A tryptophan sat in a helix of our target, a DUF2605 domain-containing protein, and all three binding loops of the starting nanobody reached toward it. Every structure and binding effect described here was computed rather than measured.

Here is the target: MPPDHPDNEADTQATLLAQVLSPLLDDFQYWFQRSLTLLEAGPLQGTSAEDQAKLLTRVQQAMAETQTAASLLAVTDGQVGVDPAQVMHWHALVAECWVVARRHRSLSS

And the starting nanobody: QLQLVESGGGLVQAGGSMRLSCAASRNIRHFDVGWHRQAPGKQRELVAKIYMGLTYYADSVKGRFTISRDNTKNTVYLQMNSLKVEDTAVYYCAALDPFDDSLYWGQGTQVTVSS

Structure prediction before any mutation:
Amino acid sequence: MPPDHPDNEADTQATLLAQVLSPLLDDFQYWFQRSLTLLEAGPLQGTSAEDQAKLLTRVQQAMAETQTAASLLAVTDGQVGVDPAQVMHWHALVAECWVVARRHRSLSS
Amino acid sequence: QLQLVESGGGLVQAGGSMRLSCAASRNIRHFDVGWHRQAPGKQRELVAKIYMGLTYYADSVKGRFTISRDNTKNTVYLQMNSLKVEDTAVYYCAALDPFDDSLYWGQGTQVTVSS
């Protein structure tokens, strides 16, 4: 029987993927946490109470999703990645949170 | 408060290379960080920026300039290769907190490209 050969290319790709994804997931969690702190502190200027409540729910869900993704990436040593469409959704949500935060600050001064 | 200090500027011959550094007084990992330049008689223009691993370059510098970040040193770099006389300017580092629009500028470093 031929000897087994480990697939070093797959291990190298997983390591490189983790090197890119892990910092990105940390950054999403950072921005979602800043957003949660703001959204939970009180009514925002420039955003309706209904829209604020919807945004809060969406950020809570995204925080949970990024935490799950980070745990899975760590447990699998980078063998399991993240769907690019999901990353695009998190980026869009972060950008929305930035708009809401900047609007609130500009109207509060 | 965030302080930014540029270094690495000076005189260089056309075709040469130079690396600028922007040292921050604290962690700037979550800042949108960019290099801007202002040539005599012209408006300040964005040259390059970096945020969350994404980079942007002005058309006039694409392929010649590279922006990079070392978060362990709180420093952002601009590697400038194949320098042209037209690259002569004061180069400024800027950091923007995209959440609250806090914007910080360095004092600038002069880059002079001689023919």
């Amino acid at each position: 029987m031929p000897p087994d050969h480990p697939d070093n290319e797959a291990d190298t790709q997983a390591t490189l993927l983790a090197q890119v994804l892990s910092p990105l997931l940390d950054d999403f969690q950072y921005w979602f946490q800043r957003s949660l702190t703001l959204l939970e502190a009180g009514p925002l200027q420039g955003t309706s109470a209904e829209d604020q409540a919807k945004l809060l729910t969406r950020v809570q869900q995204a925080m949970a999703e990024t935490q799950t993704a980070a745990s899975l990436l760590a447990v699998t040593d980078g063998q399991v990645g993240v769907d690019p469409a999901q990353v695009m959704h998190w980026h869009a949500l972060v950008a929305e949170c930035w708009v809401v935060a900047r609007r609130h600050r500009s109207l509060s001064s | 408060q965030l302080q930014l200090v540029e270094s690495g500027g000076g005189l260089v011959q056309a075709g040469g290379s130079m690396r600028l550094s922007c040292a921050a007084s604290r962690n700037i990992r979550h800042f949108d960080v960019g290099w801007h330049r202002q040539a005599p008689g012209k408006q300040r223009e964005l040259v390059a920026k970096i945020y969350m691993g994404l980079t942007y370059y002005a058309d006039s510098v694409k392929g010649r300039f590279t922006i990079s970040r070392d978060n362990t040193k709180n420093t952002v770099y601009l590697q400038m290769n194949s320098l042209k006389v037209e690259d002569t300017a004061v180069y400024y580092c800027a950091a923007l907190d995209p959440f609250d629009d806090s914007l910080y500028w360095g004092q600038g470093t002069q880059v002079t490209v001689s023919s």

Numbering runs sequentially along each chain, not by an antibody scheme. That tryptophan was the target's Trp31, which formed a largely aromatic surface with Phe28, His91 and Trp98, bordered by Asp27, Arg34, Arg102 and Arg105. The binder met it with Arg29 and His30 in CDR1, Tyr51 and Met52 in CDR2, and residues 97 to 101 in CDR3. Each mutant was built on the current lead, meaning the best design so far.

## M52L and D100E

Relative to the starting design, M52L and D100E made the nanobody a better predicted binder. Met52 had rested against the target's Asp27, Phe28 and His91. Leucine kept those, added Leu24 and Val94, and hydrogen-bonded to His91 through its backbone, while the binder's Leu54 also reached His91. Glu100 preserved the salt bridge to the target's Arg34. Branched leucine may have fitted better, though neither change was tested alone. Both were carried forward.

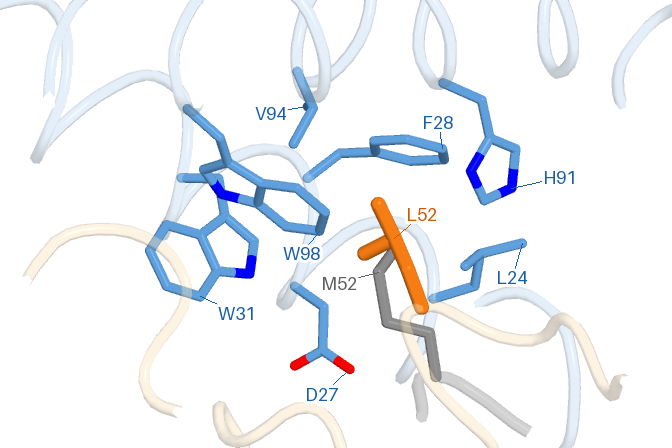
M52L, with the old side chain in gray, the new in orange, and target residues including Leu24, Phe28 and His91 in blue. Here and below, any dashes link polar atoms that lie close in one sampled model; some don't hold up in repeat predictions, and the text doesn't count them.

## T55I

When T55I was modeled, the complex was essentially unaffected. Neither threonine nor isoleucine made a lasting target contact from this CDR2 position, so the extra hydrophobic surface presumably had nothing to cover. The current lead stayed.

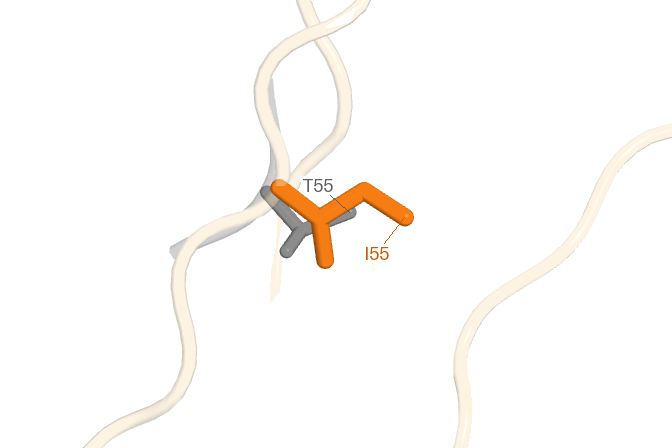
T55I, with no target residue close enough to be drawn.

## G53E

With G53E swapped in, the nanobody ended up a far weaker predicted binder. Gly53, in CDR2, had only grazed the target's Leu24, and glutamate found no steady partner. The binder's Leu52 lost Leu24 and Asp27, and its Arg29 lost a hydrogen bond to Pro23. Glycine may have allowed a loop shape that positioned those residues, and it was retained.

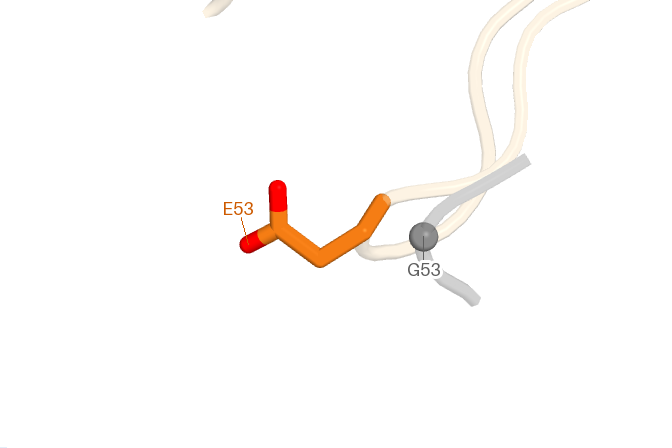
G53E, with the old binder laid onto the new pose and no target residue near enough to draw.

## R29H and P98I

The mutant carrying R29H and P98I seemed, in the model, to bind much less strongly than the current lead. Arg29 had formed a salt bridge with the target's Asp27 and a hydrogen bond to the Pro23 backbone. Histidine, shorter and mostly neutral, made neither. Ile98 still lay against both target tryptophans but lacked proline's backbone hydrogen bond to Arg102. Either change could have been responsible, and both were dropped.

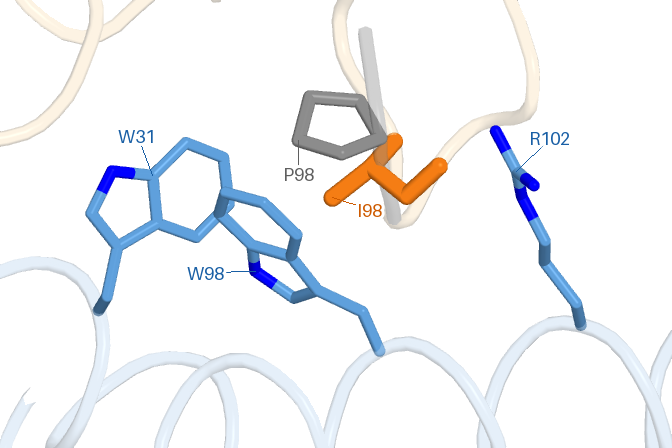
P98I beside the target's Trp31, Trp98 and Arg102.

## H30V, Y51L, L52S and F99L

Within the binding loops, H30V, Y51L, L52S and F99L strongly disfavored predicted binding. In the current lead, His30 had touched the target's Asp27, Tyr30 and Trp31, Tyr51 had met Trp98, Leu52 had covered the Phe28 patch, and Phe99 had spanned both tryptophans. The mutant could not be placed reliably, so its contacts were unknown. Removing three rings and a leucine plausibly cost too much packing, and nothing was kept.

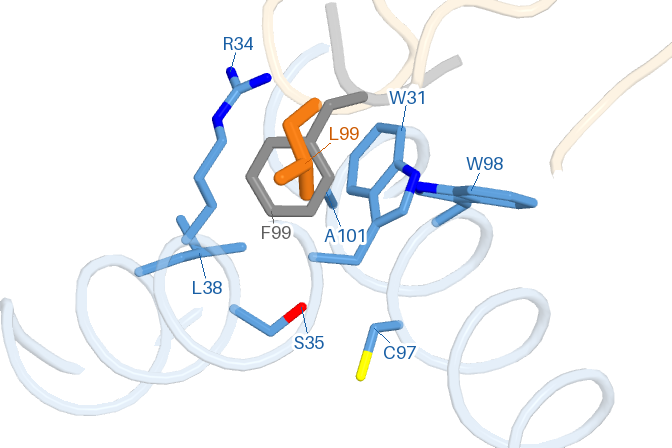
F99L among target residues including Trp31, Leu38 and Trp98.

## D101Y

When D101Y was introduced, the predicted complex was about as tight as before. Aspartate and tyrosine both leaned on the target's Arg102, which suggested that this CDR3 position did not need a negative charge. The current lead was unchanged.

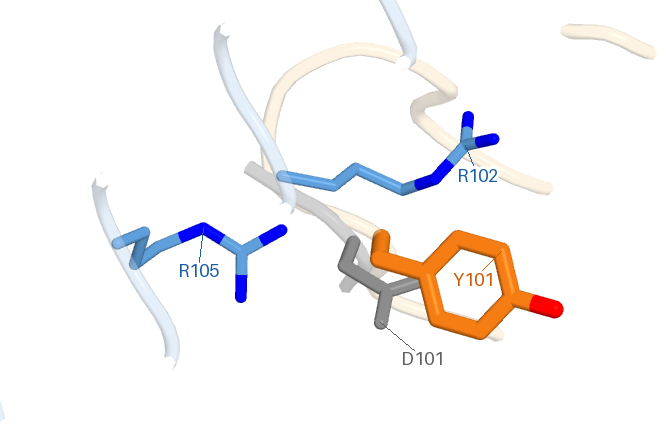
D101Y beside the target's Arg102 and Arg105.

## L52V and P98R

Relative to the current lead, L52V and P98R made the nanobody a much poorer predicted binder. Valine, one carbon smaller than leucine, merely brushed the target's Leu24 and Asp27 and let go of Phe28, His91 and Val94. The binder's Leu54 also left His91. Arg98 kept the target's Trp98 but lost Trp31 and the backbone bond to Arg102. Both loops had shed contacts, so the blame could not be assigned, and neither change was kept.

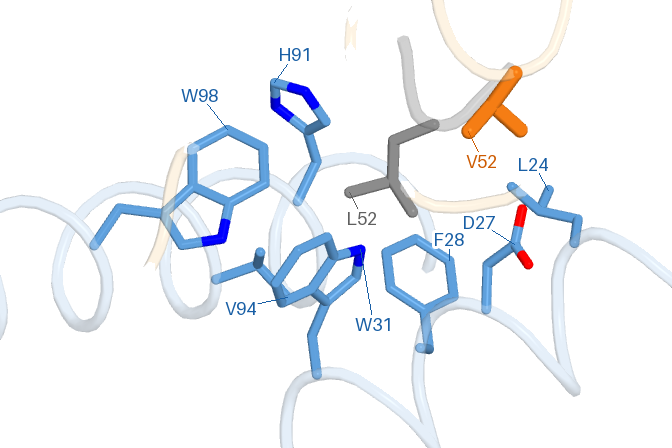
L52V among target residues including Leu24, Asp27, Phe28 and His91.

## F99W

When F99W was modeled, the complex was greatly stabilized. Phe99 had nestled among the target's Trp31, Arg34, Ser35, Leu38, Trp98 and Ala101. Tryptophan kept the same neighbors and added a backbone hydrogen bond to Arg105, although the binder's Asp97 lost its salt bridge to Arg34. The larger ring probably filled the space between the helices more completely. Here a single change earned the credit, and this mutant became the current lead.

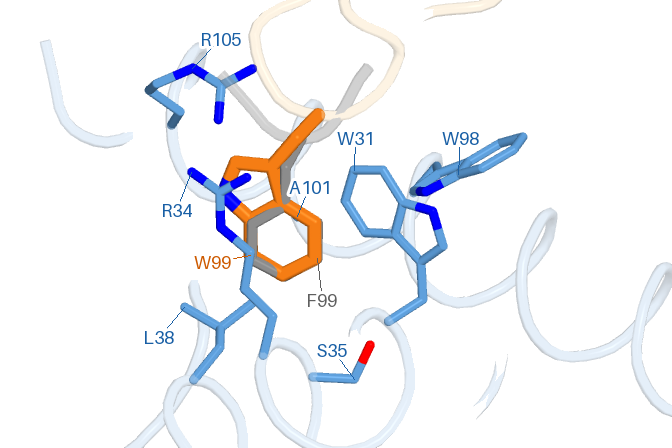
F99W among target residues including Trp31, Arg34, Trp98 and Arg105.

## P98I and W99F

With P98I and W99F swapped in, predicted binding ended up far weaker. Ile98 held only the target's Trp98, losing Trp31 and Arg102, while Phe99 gave up Ser35 and the bond to Arg105. The binder's Tyr51 also came away from Trp31, and its Glu100 lost a backbone bond to Arg105. Undoing the tryptophan probably explained part of the fall, leaving proline's share uncertain. The current lead stood.

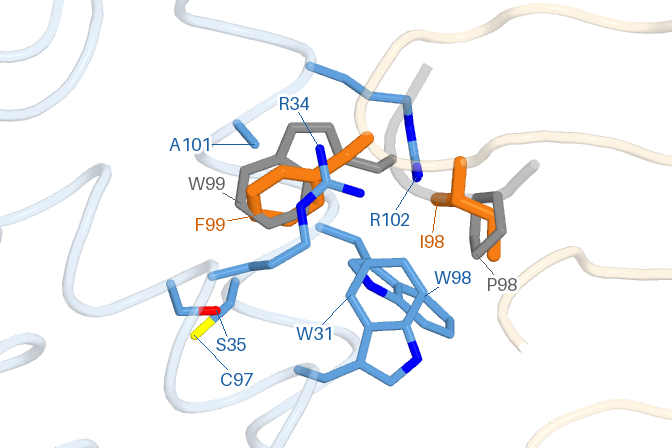
W99F and P98I with target residues including Trp31, Trp98 and Arg102.

## L54R

The L54R mutant seemed, by prediction, to bind about as strongly as the current lead. Both side chains lay against the target's His91 from CDR2, and the carbon stem of arginine may simply have stood in for leucine. The change was not adopted here.

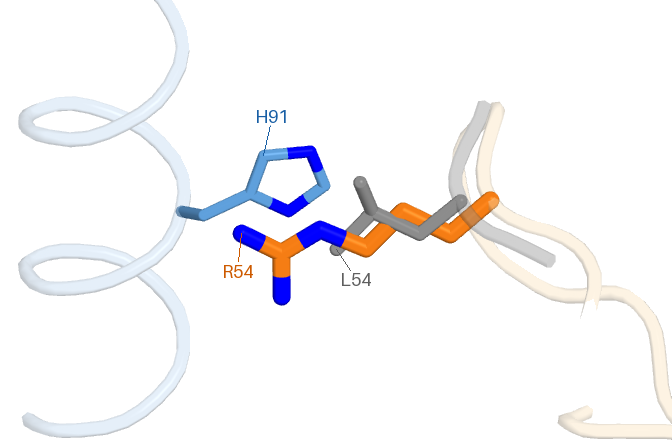
L54R beside the target's His91.

## R29Y, Y51F, L52D and G53P

Across CDR1 and CDR2, R29Y, Y51F, L52D and G53P heavily disfavored modeled binding. No trustworthy arrangement of the complex emerged, so we could reason only from the old contacts. The changes removed the charge that had paired with the target's Asp27 and the hydroxyl that had bonded to Trp31. They also put a carboxylate where leucine had met Phe28, and a rigid proline in place of glycine. Any could have hurt, and all were discarded.

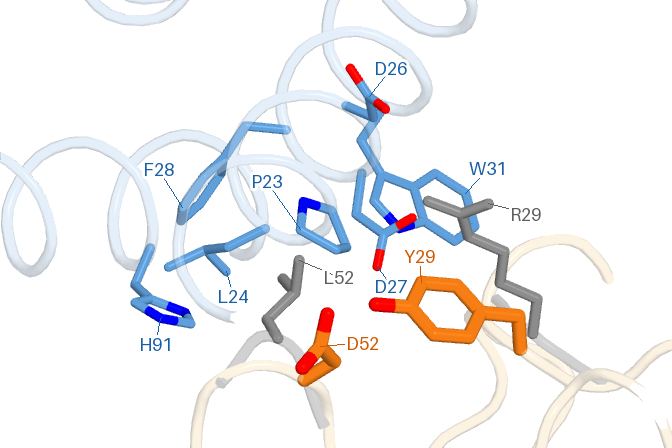
L52D and R29Y, with the mutant laid onto the earlier design's pose near target residues including Pro23, Asp27 and Phe28.

## Y51V, L52M, W99F and E100D

When Y51V, L52M, W99F and E100D were introduced, the computed complex was much weaker. Val51 lost the target's Trp31, Met52 lacked the backbone bond to His91, and Phe99 no longer reached Trp98. Asp100 kept a salt bridge to Arg34 but not to Arg105, while the binder's Asp97 regained Arg34. Three changes reversed earlier accepted ones, so the result said little about valine itself. The current lead remained.

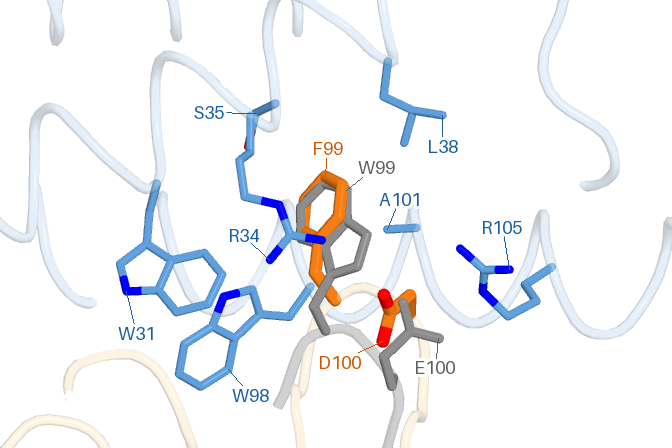
W99F and E100D with target residues including Trp31, Arg34 and Arg105.

## Y51V, L54R, E100T and D101G

Compared with the current lead, Y51V, L54R, E100T and D101G made the nanobody a better predicted binder. Val51 kept the target's Trp98 but lost Trp31, and Arg54 stayed on His91. Thr100 rested against Arg105 without glutamate's salt bridges, and Gly101 hardly reached Arg102. The binder's Leu52 also lost Leu24, and its Trp99 lost the bond to Arg105.

The contacts did not explain this gain. Salt bridges exposed to water often contribute little, which may be why losing them was affordable. All four changes went into the current lead together.

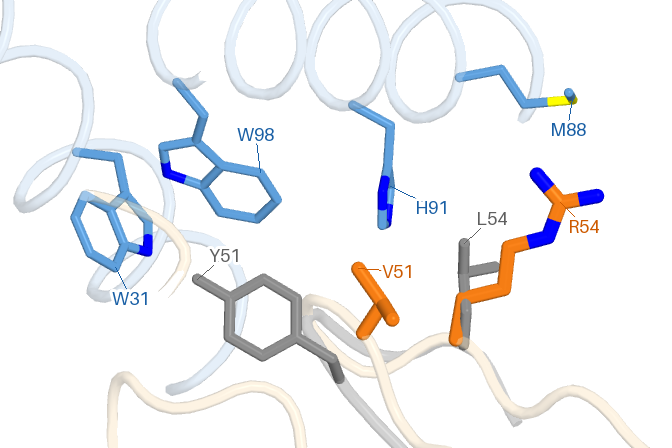
Y51V and L54R with the target's Trp31, Met88, His91 and Trp98.

## W99E

When W99E was modeled, the complex was destabilized. Glutamate still touched the target's Trp31 and formed a salt bridge with Arg34, but it abandoned Ser35, Leu38, Trp98 and Ala101. A charge pair apparently could not repay the loss of a broad, well-packed ring, so the binder kept Trp99.

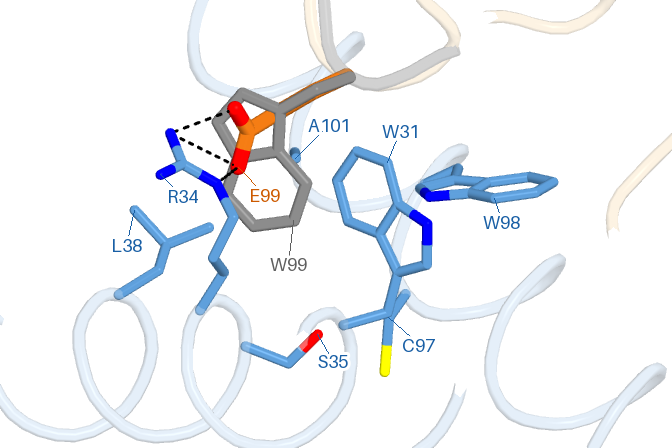
W99E among target residues including Trp31, Arg34 and Trp98.

## H30L, D32S, L52F and T100D

With H30L, D32S, L52F and T100D swapped in, the nanobody ended up a much weaker binder in the model. Leu30 kept the target's Tyr30 and Trp31 but could not replace histidine's hydrogen bond to Asp27. Ser32 lost a faint touch on Trp98, and Asp100 stayed against Arg105. Phe52 touched more of the target than leucine had, yet lost the backbone bond to His91. The missing hydrogen bonds may have outweighed the added packing. The mutant was set aside.

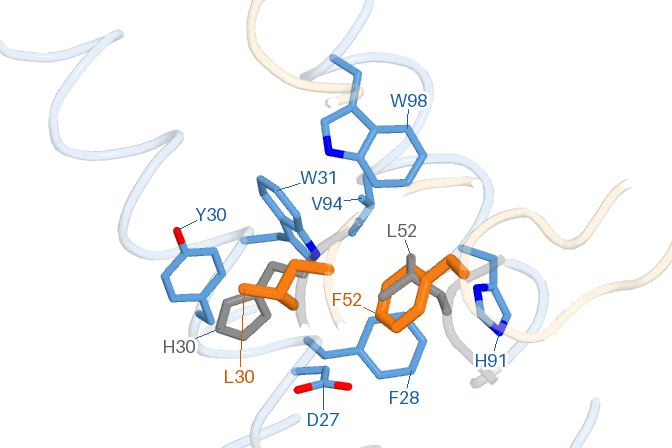
L52F and H30L with target residues including Asp27, Tyr30, Trp31 and His91.

## V51Y, L52I, T100V and G101R

The mutant with V51Y, L52I, T100V and G101R was predicted to bind far less strongly than the current lead. Tyr51 still met the target's Trp98, and Ile52 kept the His91 bond while trading Val94 for Leu24 and Trp31. Val100 only skimmed Arg105, and the binder's Trp99 gained Arg105 but lost Ser35. Arg101 brought a positive charge close to the target's Arg102, making repulsion a plausible but unproven cause. None was carried forward.

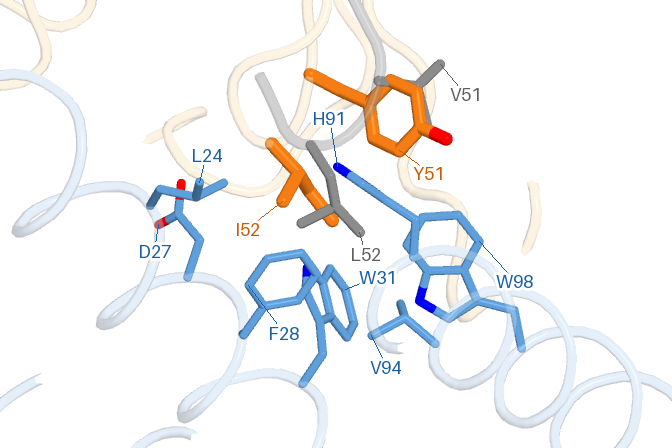
L52I and V51Y with target residues including Phe28, His91 and Trp98.

## R29Y, R54F, T100S and G101L

In the binding region, R29Y, R54F, T100S and G101L sharply disfavored predicted binding. Tyr29 hydrogen-bonded to the target's Asp26, giving up arginine's links to Asp27 and Pro23. Phe54 added Met88 alongside His91, Ser100 scarcely met Arg105, and Leu101 settled against Arg102. Losing the CDR1 salt bridge was a reasonable suspect, though it was not isolated. The current lead held.

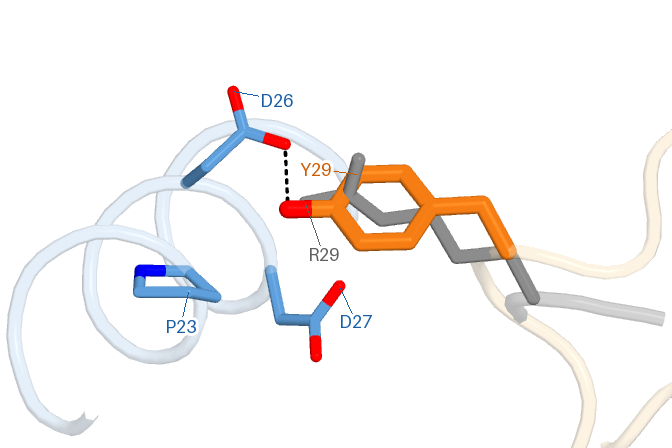
R29Y beside the target's Pro23, Asp26 and Asp27.

## What the predictions favored

The best design combined Y51V, M52L, L54R, F99W, D100T and D101G. It was predicted to bind far better than the start, with a confidently modeled interface.

Its sequence was: QLQLVESGGGLVQAGGSMRLSCAASRNIRHFDVGWHRQAPGKQRELVAKIVLGRTYYADSVKGRFTISRDNTKNTVYLQMNSLKVEDTAVYYCAALDPWTGSLYWGQGTQVTVSS

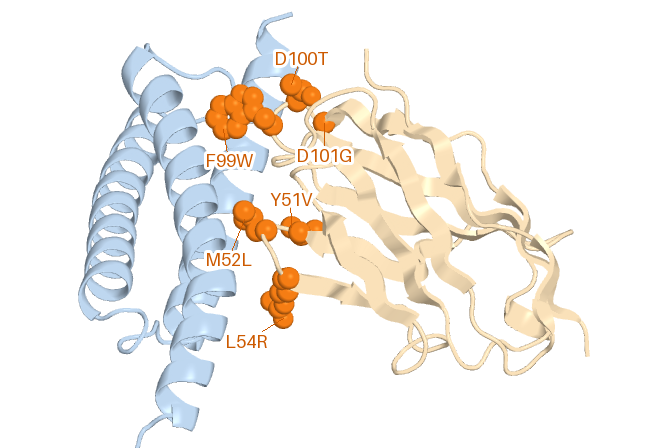
The whole final complex, with the target in pale blue, the binder in pale orange, and side chains that differ from the start as orange spheres.

So what did this target want from a binder? Most clearly, the predictions favored a large aromatic residue at binder position 99, against the target's Trp31 and Trp98, where tryptophan beat both phenylalanine and glutamate. They also favored leucine at 52 against Phe28 and His91, proline at 98 against the tryptophans, and arginine at 29 and histidine at 30 as polar partners for Asp27. Those four preferences were less certain, because they came from combined changes.

The binder's positions 54 and 55 tolerated the single changes tried. Valine sufficed at 51 in the best design, as did small neutral residues at 100 and 101, despite the nearby target arginines. The predictions argued against replacing the binder's Gly53 or trading the ring at 99 for a salt bridge and, more tentatively, against a small or polar residue at 52 or a positive charge beside the target's Arg102.